User: What surface of the target does the binder cover?

Model: It covers a patch of helices and loops in the C-terminal part of a Vairimorpha protein, the DNA replication complex GINS protein PSF2 N-terminal domain-containing protein. The structures are computed, and every verdict here rests on a predicted interface, not a measured affinity.

User: The target sequence is: MLTPQELKFITLEELIEIEPCSNINTLSLIHNTYTNIKPLSIIKVPLYIALELKKGNLAYLRIPACYTYQYLNNLIDEEINNQHEYISIPKNIFCTGKLVIRESYNSERKEECIGLIDKLKEIRFKKTLTGLSKMEGRALTLNNLTMFEWYEIREILIKPMEERRKIIEKYSKV

The starting 75-residue minibinder is: GEEERAEYVLELAKNADYSDPEQRKEALGQMLDVAFLFGLGNKKKLKEFAEKVKEVVKDPEVLEDFLSYVGLFSN

In silico complex, binder last:
């Protein structure tokens, strides 16, 4: 789980579509001020703002296409089929993906989608540990690795050699 | 930016007490963060950063760990 400060920072930058459910007179953002937001419009706002508007019953969050059940299943299939590289995925999927799924009004099969995010992360983490166990310069490329995943790997790499070896061996067992 | 972060981390690594496990972890971790970021976008800067680390890190085990991990970032 992210720290509150890390989550707040990400949610200020990540954009999400909302549907206002009532008139919103003024919405002041860092670079923009919106006035007279109407209930029939769909606008993109930072996730933090979207969550505050939902809490105040002023808007509904719309699920991004990248967090639908079918999309997530396709990601899993692609990740499995590409054994030697990380596929391109939404950069914040492991930070805010579950939160977005839970809070979006039109997200279907929420618990299944949340499980698919966990499965995707597990598959990618196993690729990482397999690559680290070989310790070859070309065994692991970090293209498409998310910052969330980097900080997990980093914590393994800074450990003393004995501890690091035990962790890698534990997760690399057939 | 990135150059300012790299300079900060080199000073941290130069001054770290590597017999202190927490300072050792912090220095190695911060050096790897910079290497990861450079490795994603600028292999030349990654190589330049690695050469500067060789100049400032006195602990041979930390240096060897860092250089072996940099190999994972650079093809």

Each design is compared with the best so far, the incumbent. What does D33→Y + D65→W + L72→W + N75→S do to the binder?

Model: Binder D33 hydrogen-bonds to target W150 and forms a salt bridge with R154, while D65 pairs with target R164. L72 grazes target L132 and L140, and N75 has no lasting contact. Predicted affinity falls sharply, and no reliable pose emerges. Losing both salt bridges may contribute, but no swap is isolated.

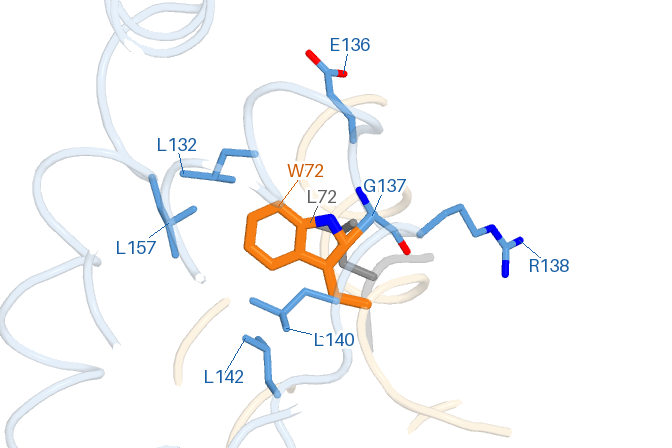
L72→W near target L132, L140 and L142, with the old side chain gray, the new one orange and target residues blue. These views use one predicted model apiece and draw its polar contacts as dashes; only those that persist from model to model count as bonds in the text.

User: What about D33→M alone?

Model: This removes the helix 2 carboxylate that engages target W150 and R154. It is predicted to be harmful. The binder sits differently, with M33 against target R164, suggesting that aspartate's polar bonds help set its orientation.

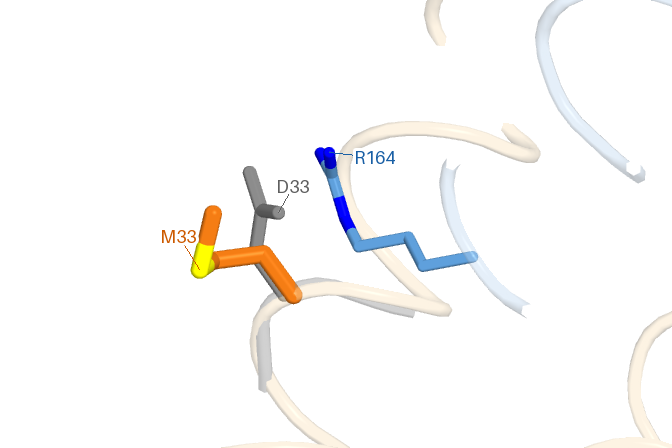
D33→M with target R164, the old binder laid onto the new pose.

User: And D65→E + L72→Y?

Model: Both lie on helix 4, where D65 pairs with target R164 and L72 brushes L132 and L140. The design is a far poorer predicted binder, without a trustworthy pose. Glutamate keeps the charge, so its extra length or tyrosine's bulk could be responsible.

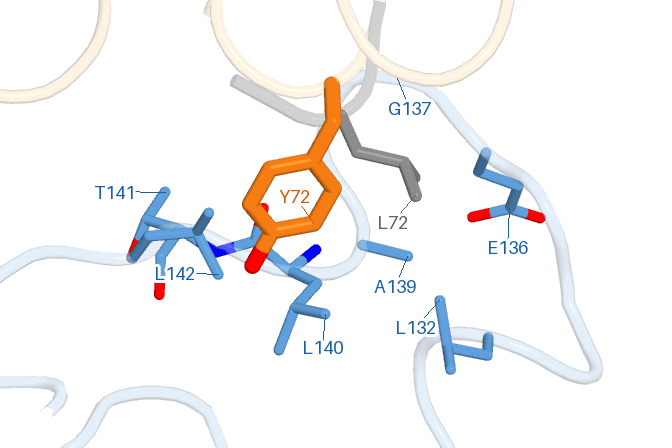
L72→Y near target L132 and L140, laid onto the earlier pose.

User: How does G29→N fare?

Model: G29, on helix 2, hydrogen-bonds through its backbone to target R154. The swap is predicted to diminish binding greatly, and the placement becomes uncertain. With the backbone so close to the target, asparagine may not fit.

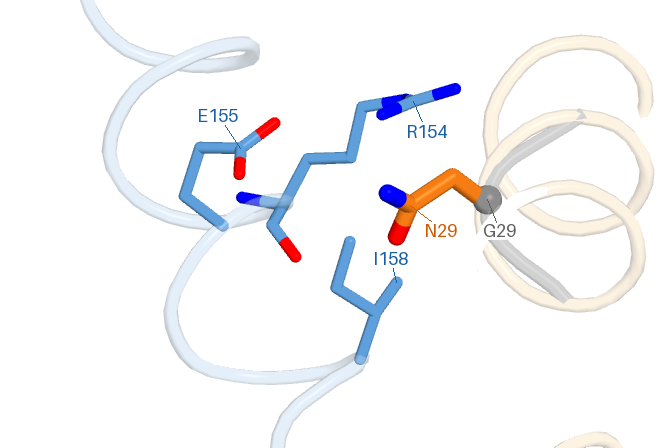
G29→N near target R154, E155 and I158, laid onto the earlier pose.

User: What happens with L32→N + L72→Q?

Model: L32 rests on target W150 and L157, and L72 lightly meets L132 and L140. The pair is predicted to be severely damaging, leaving no dependable pose. Polar amides probably suit these greasy surfaces poorly, though their effects cannot be separated.

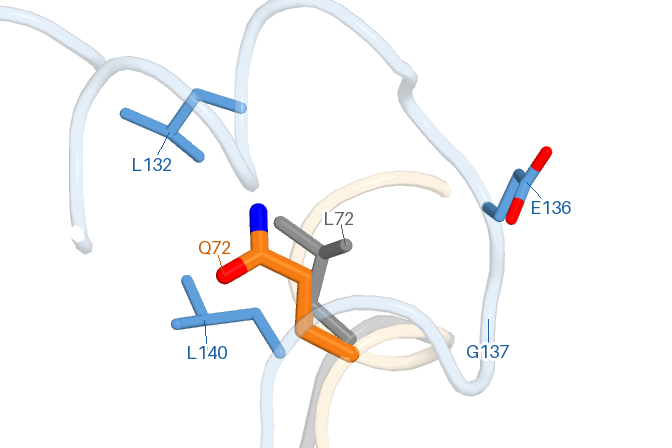
L72→Q near target L132 and L140, laid onto the earlier pose.

User: And G29→W?

Model: This again replaces the glycine bonded to target R154. Predicted affinity drops steeply, with no convincing placement. Like asparagine, tryptophan probably needs more room than exists here.

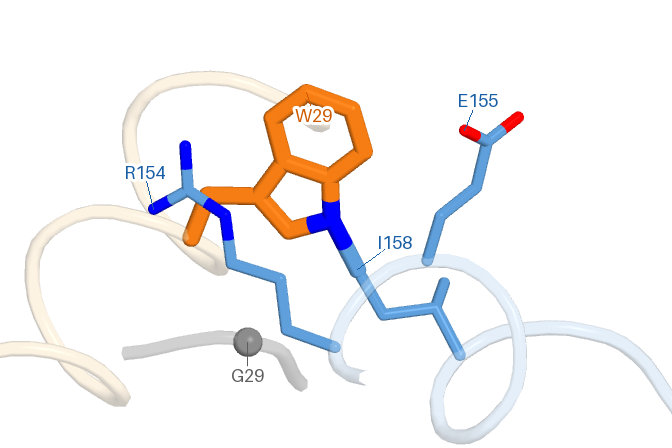
G29→W near target R154, E155 and I158.

User: What about L28→V + Q30→E + L32→I + D33→E?

Model: Along helix 2, L28 contacts target I158, Q30 skims R154, L32 covers W150 and L157, and D33 bonds to W150 and R154. Together the swaps are predicted to be very harmful, and the pose is unresolved. Each is fairly conservative, so shape may matter as much as chemical class.

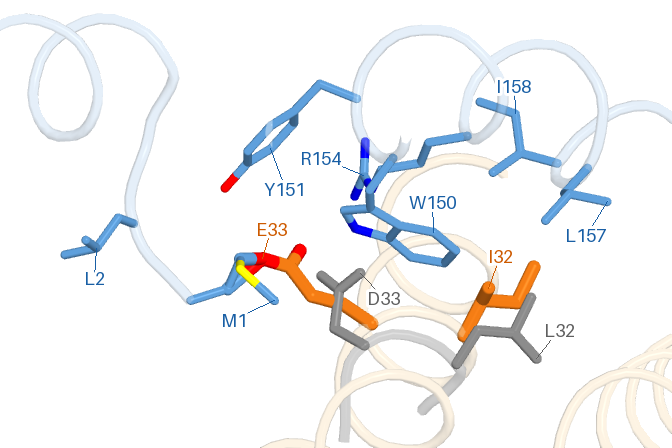
D33→E and L32→I near target W150, R154 and L157.

User: How about K25→N + G29→A + L37→M + N42→D?

Model: K25 leans on target I158, G29 bonds to R154, L37 touches M147, and loop residue N42 has no consistent partner. This is a better predicted binder and becomes the incumbent, with all four swaps carried forward.

N25 still meets I158, A29 packs against R154, and binder R24 gains a hydrogen bond to the I158 backbone. M37 and D42 make no stable contacts. Alanine favors helices and may be small enough to fit, but no single swap can take the credit.

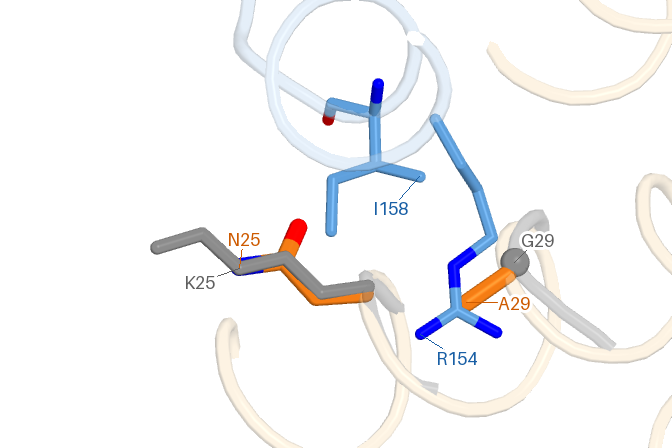
G29→A and K25→N with target R154 and I158.

User: What does L72→I do?

Model: L72 makes only glancing contact with target L132 and L140. The swap is predicted to boost binding and joins the incumbent. I72 nestles against target L132, M135 and L140, and its backbone hydrogen-bonds to that of L140. Branching nearer the backbone may seat it better in this setting.

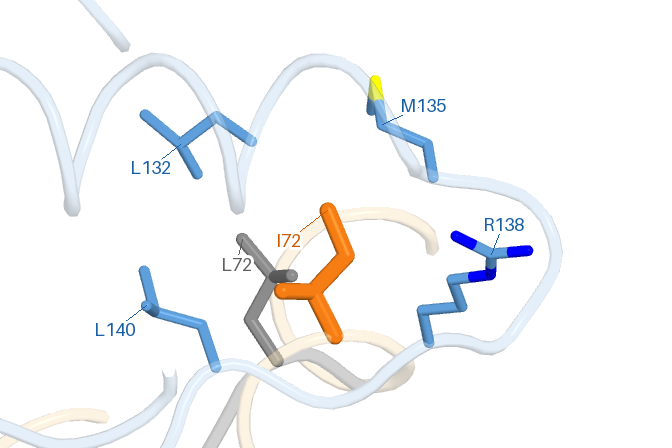
L72→I with target L132, M135 and L140.

User: And I72→Y?

Model: This replaces the isoleucine lying against target L132, M135 and L140. Predicted affinity falls, so I72 stays. Y72 hydrogen-bonds to the backbones of target G131 and L140 and contacts G131, M135, A139 and L140, but leaves L132. The new bonds apparently do not make up for a less suitable shape.

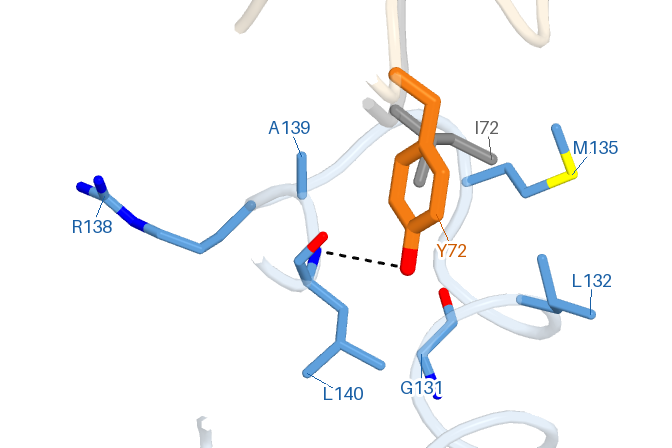
I72→Y with target G131, M135, A139 and L140.

User: What about L28→I + D33→I + F36→W + Y69→M?

Model: L28 lies by target I158, and D33 bonds to W150 and R154 while touching M1. F36 sits on L142, M147 and W150, and Y69 both packs against and hydrogen-bonds to L157 and R164. The combination is predicted to be highly damaging, with no credible pose. Losing the polar bonds of D33 and Y69 is one plausible cause.

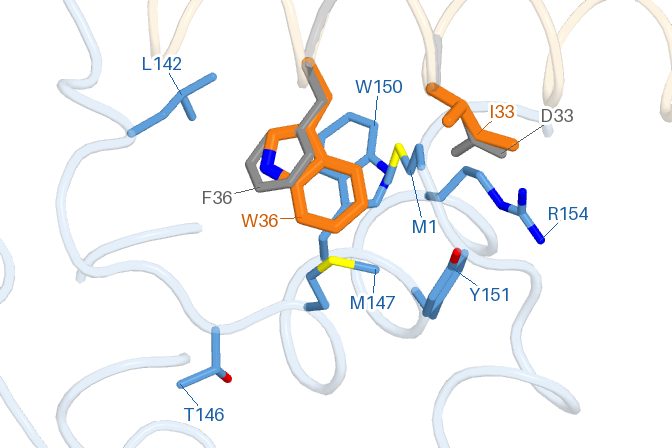
F36→W and D33→I near target M147, W150 and R154, laid onto the earlier pose.

User: How does L32→F + F36→Y fare?

Model: L32 touches target W150, R154 and L157, and F36 touches L142, M147 and W150. The pair is predicted to be advantageous, and both swaps enter the incumbent.

F32 spans W150, L157 and I158. Y36 packs against L145, M147 and W150 and hydrogen-bonds to the L145 and M147 backbones. Binder Y69 and F73 reach target L132, and F73 also reaches L157, although Y69 loses its bond to the L157 backbone. Broader aromatic packing and a well-placed hydroxyl may both contribute.

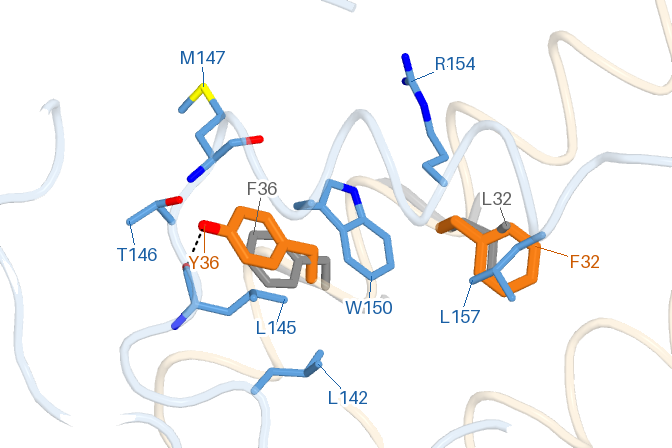
F36→Y and L32→F with target L145, M147, W150 and L157.

User: And Y36→W?

Model: Y36 supplies those hydrogen bonds to target L145 and M147. The result is a much poorer predicted binder. W36 contacts L142, M147 and W150 without either bond, and binder I72 shifts from target K134 and L140 to L142. Phenylalanine also lacks a hydroxyl yet fitted earlier, so tryptophan's bulk is probably part of the problem.

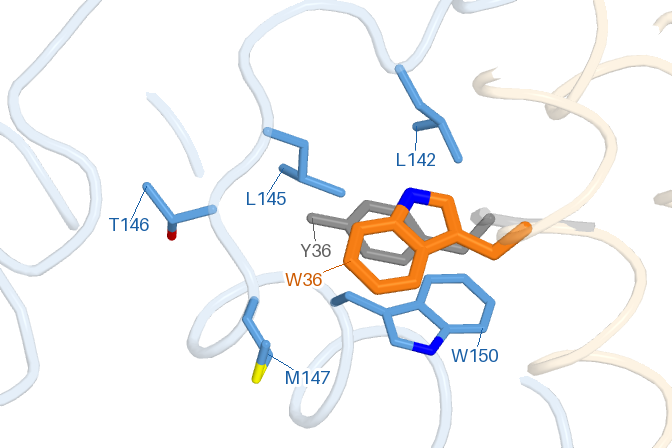
Y36→W with target L142, M147 and W150.

User: What does I72→L do now?

Model: In the incumbent, I72 contacts target K134 and L140, with a backbone bond to L140. The reversal is predicted to be harmless but no real gain, so I72 remains. L72 keeps that bond and touches L132, A139 and L140, while binder F73 picks up L140. Isoleucine's earlier advantage seems to depend on the surrounding residues.

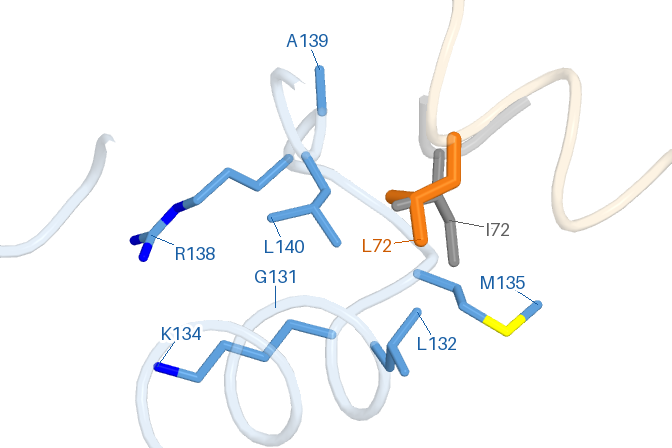
I72→L with target L132, A139 and L140.

User: What about K43→Q + F73→Y?

Model: K43, on helix 3, just brushes target T141, whereas F73 sits among L132, L142, W150 and L157. Predicted affinity falls a long way. Q43 has no persistent contact, and Y73 retains only L142. Binder Y36 trades target M147 for L142, and I72 stops packing on L140. A hydroxyl in a hydrophobic pocket is the likelier cause, though it is not isolated.

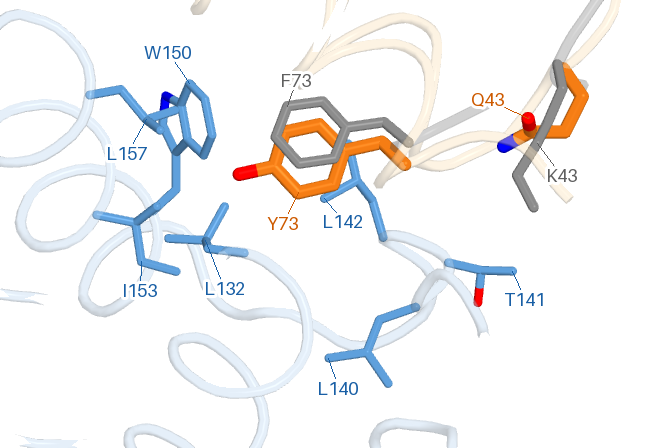
F73→Y and K43→Q near target T141, L142 and W150.

User: And L28→V + A29→L + F32→Y + I72→V?

Model: L28 now grazes target I158, A29 meets R154, F32 covers W150, L157 and I158, and I72 contacts K134 and L140. The set is predicted to diminish binding drastically, and no firm pose results. Crowding at position 29 would fit the earlier results, but the other swaps may contribute.

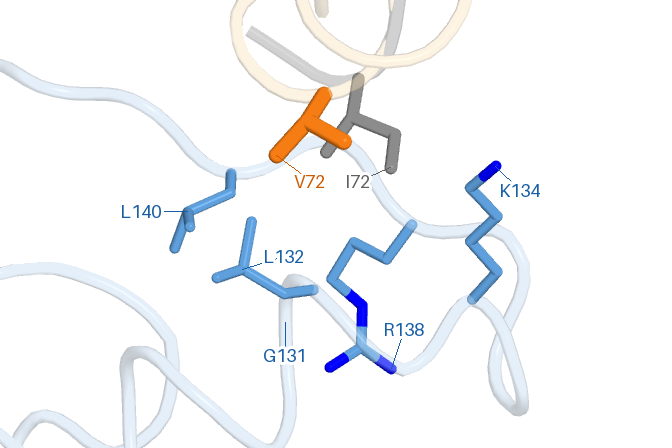
I72→V near target K134 and L140, laid onto the earlier pose.

User: Which design is best overall?

Model: The incumbent, carrying K25→N + G29→A + L32→F + F36→Y + L37→M + N42→D + L72→I, is a far better predicted binder than the start, with a confidently modelled interface.

Its sequence is: GEEERAEYVLELAKNADYSDPEQRNEALAQMFDVAYMFGLGDKKKLKEFAEKVKEVVKDPEVLEDFLSYVGIFSN

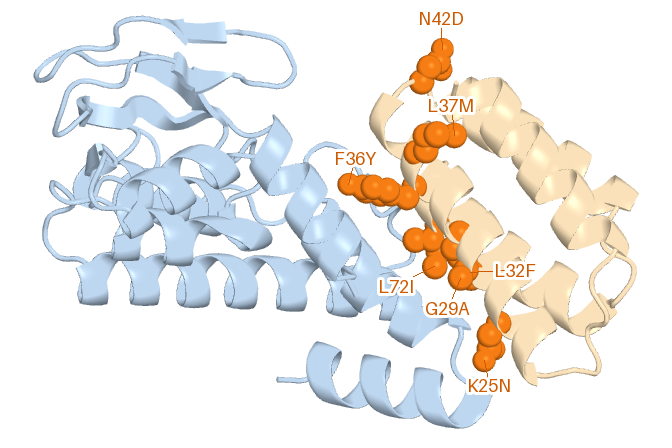
The whole final complex, target pale blue and binder pale orange, with side chains that differ from the start as orange spheres.

User: What does this target want from a binder?

Model: The predictions favor helices 2 and 4 presenting a hydrophobic core with polar anchors. Binder F32 and F73 cover target W150 and L157, while Y36 adds bonds to the L145 and M147 backbones. Position 72 suits isoleucine or leucine against target L140, and position 29 needs something tiny, alanine or glycine, beside R154. Binder D33 anchors to target W150 and R154, and D65 and Y69 engage R164, although these two are only changed alongside other swaps.

Single swaps argue against larger residues at 29, methionine in place of D33, tryptophan at 36 and tyrosine at 72. Less certainly, combined swaps argue against polar groups at 32 and 73, and against lengthening either anchoring aspartate.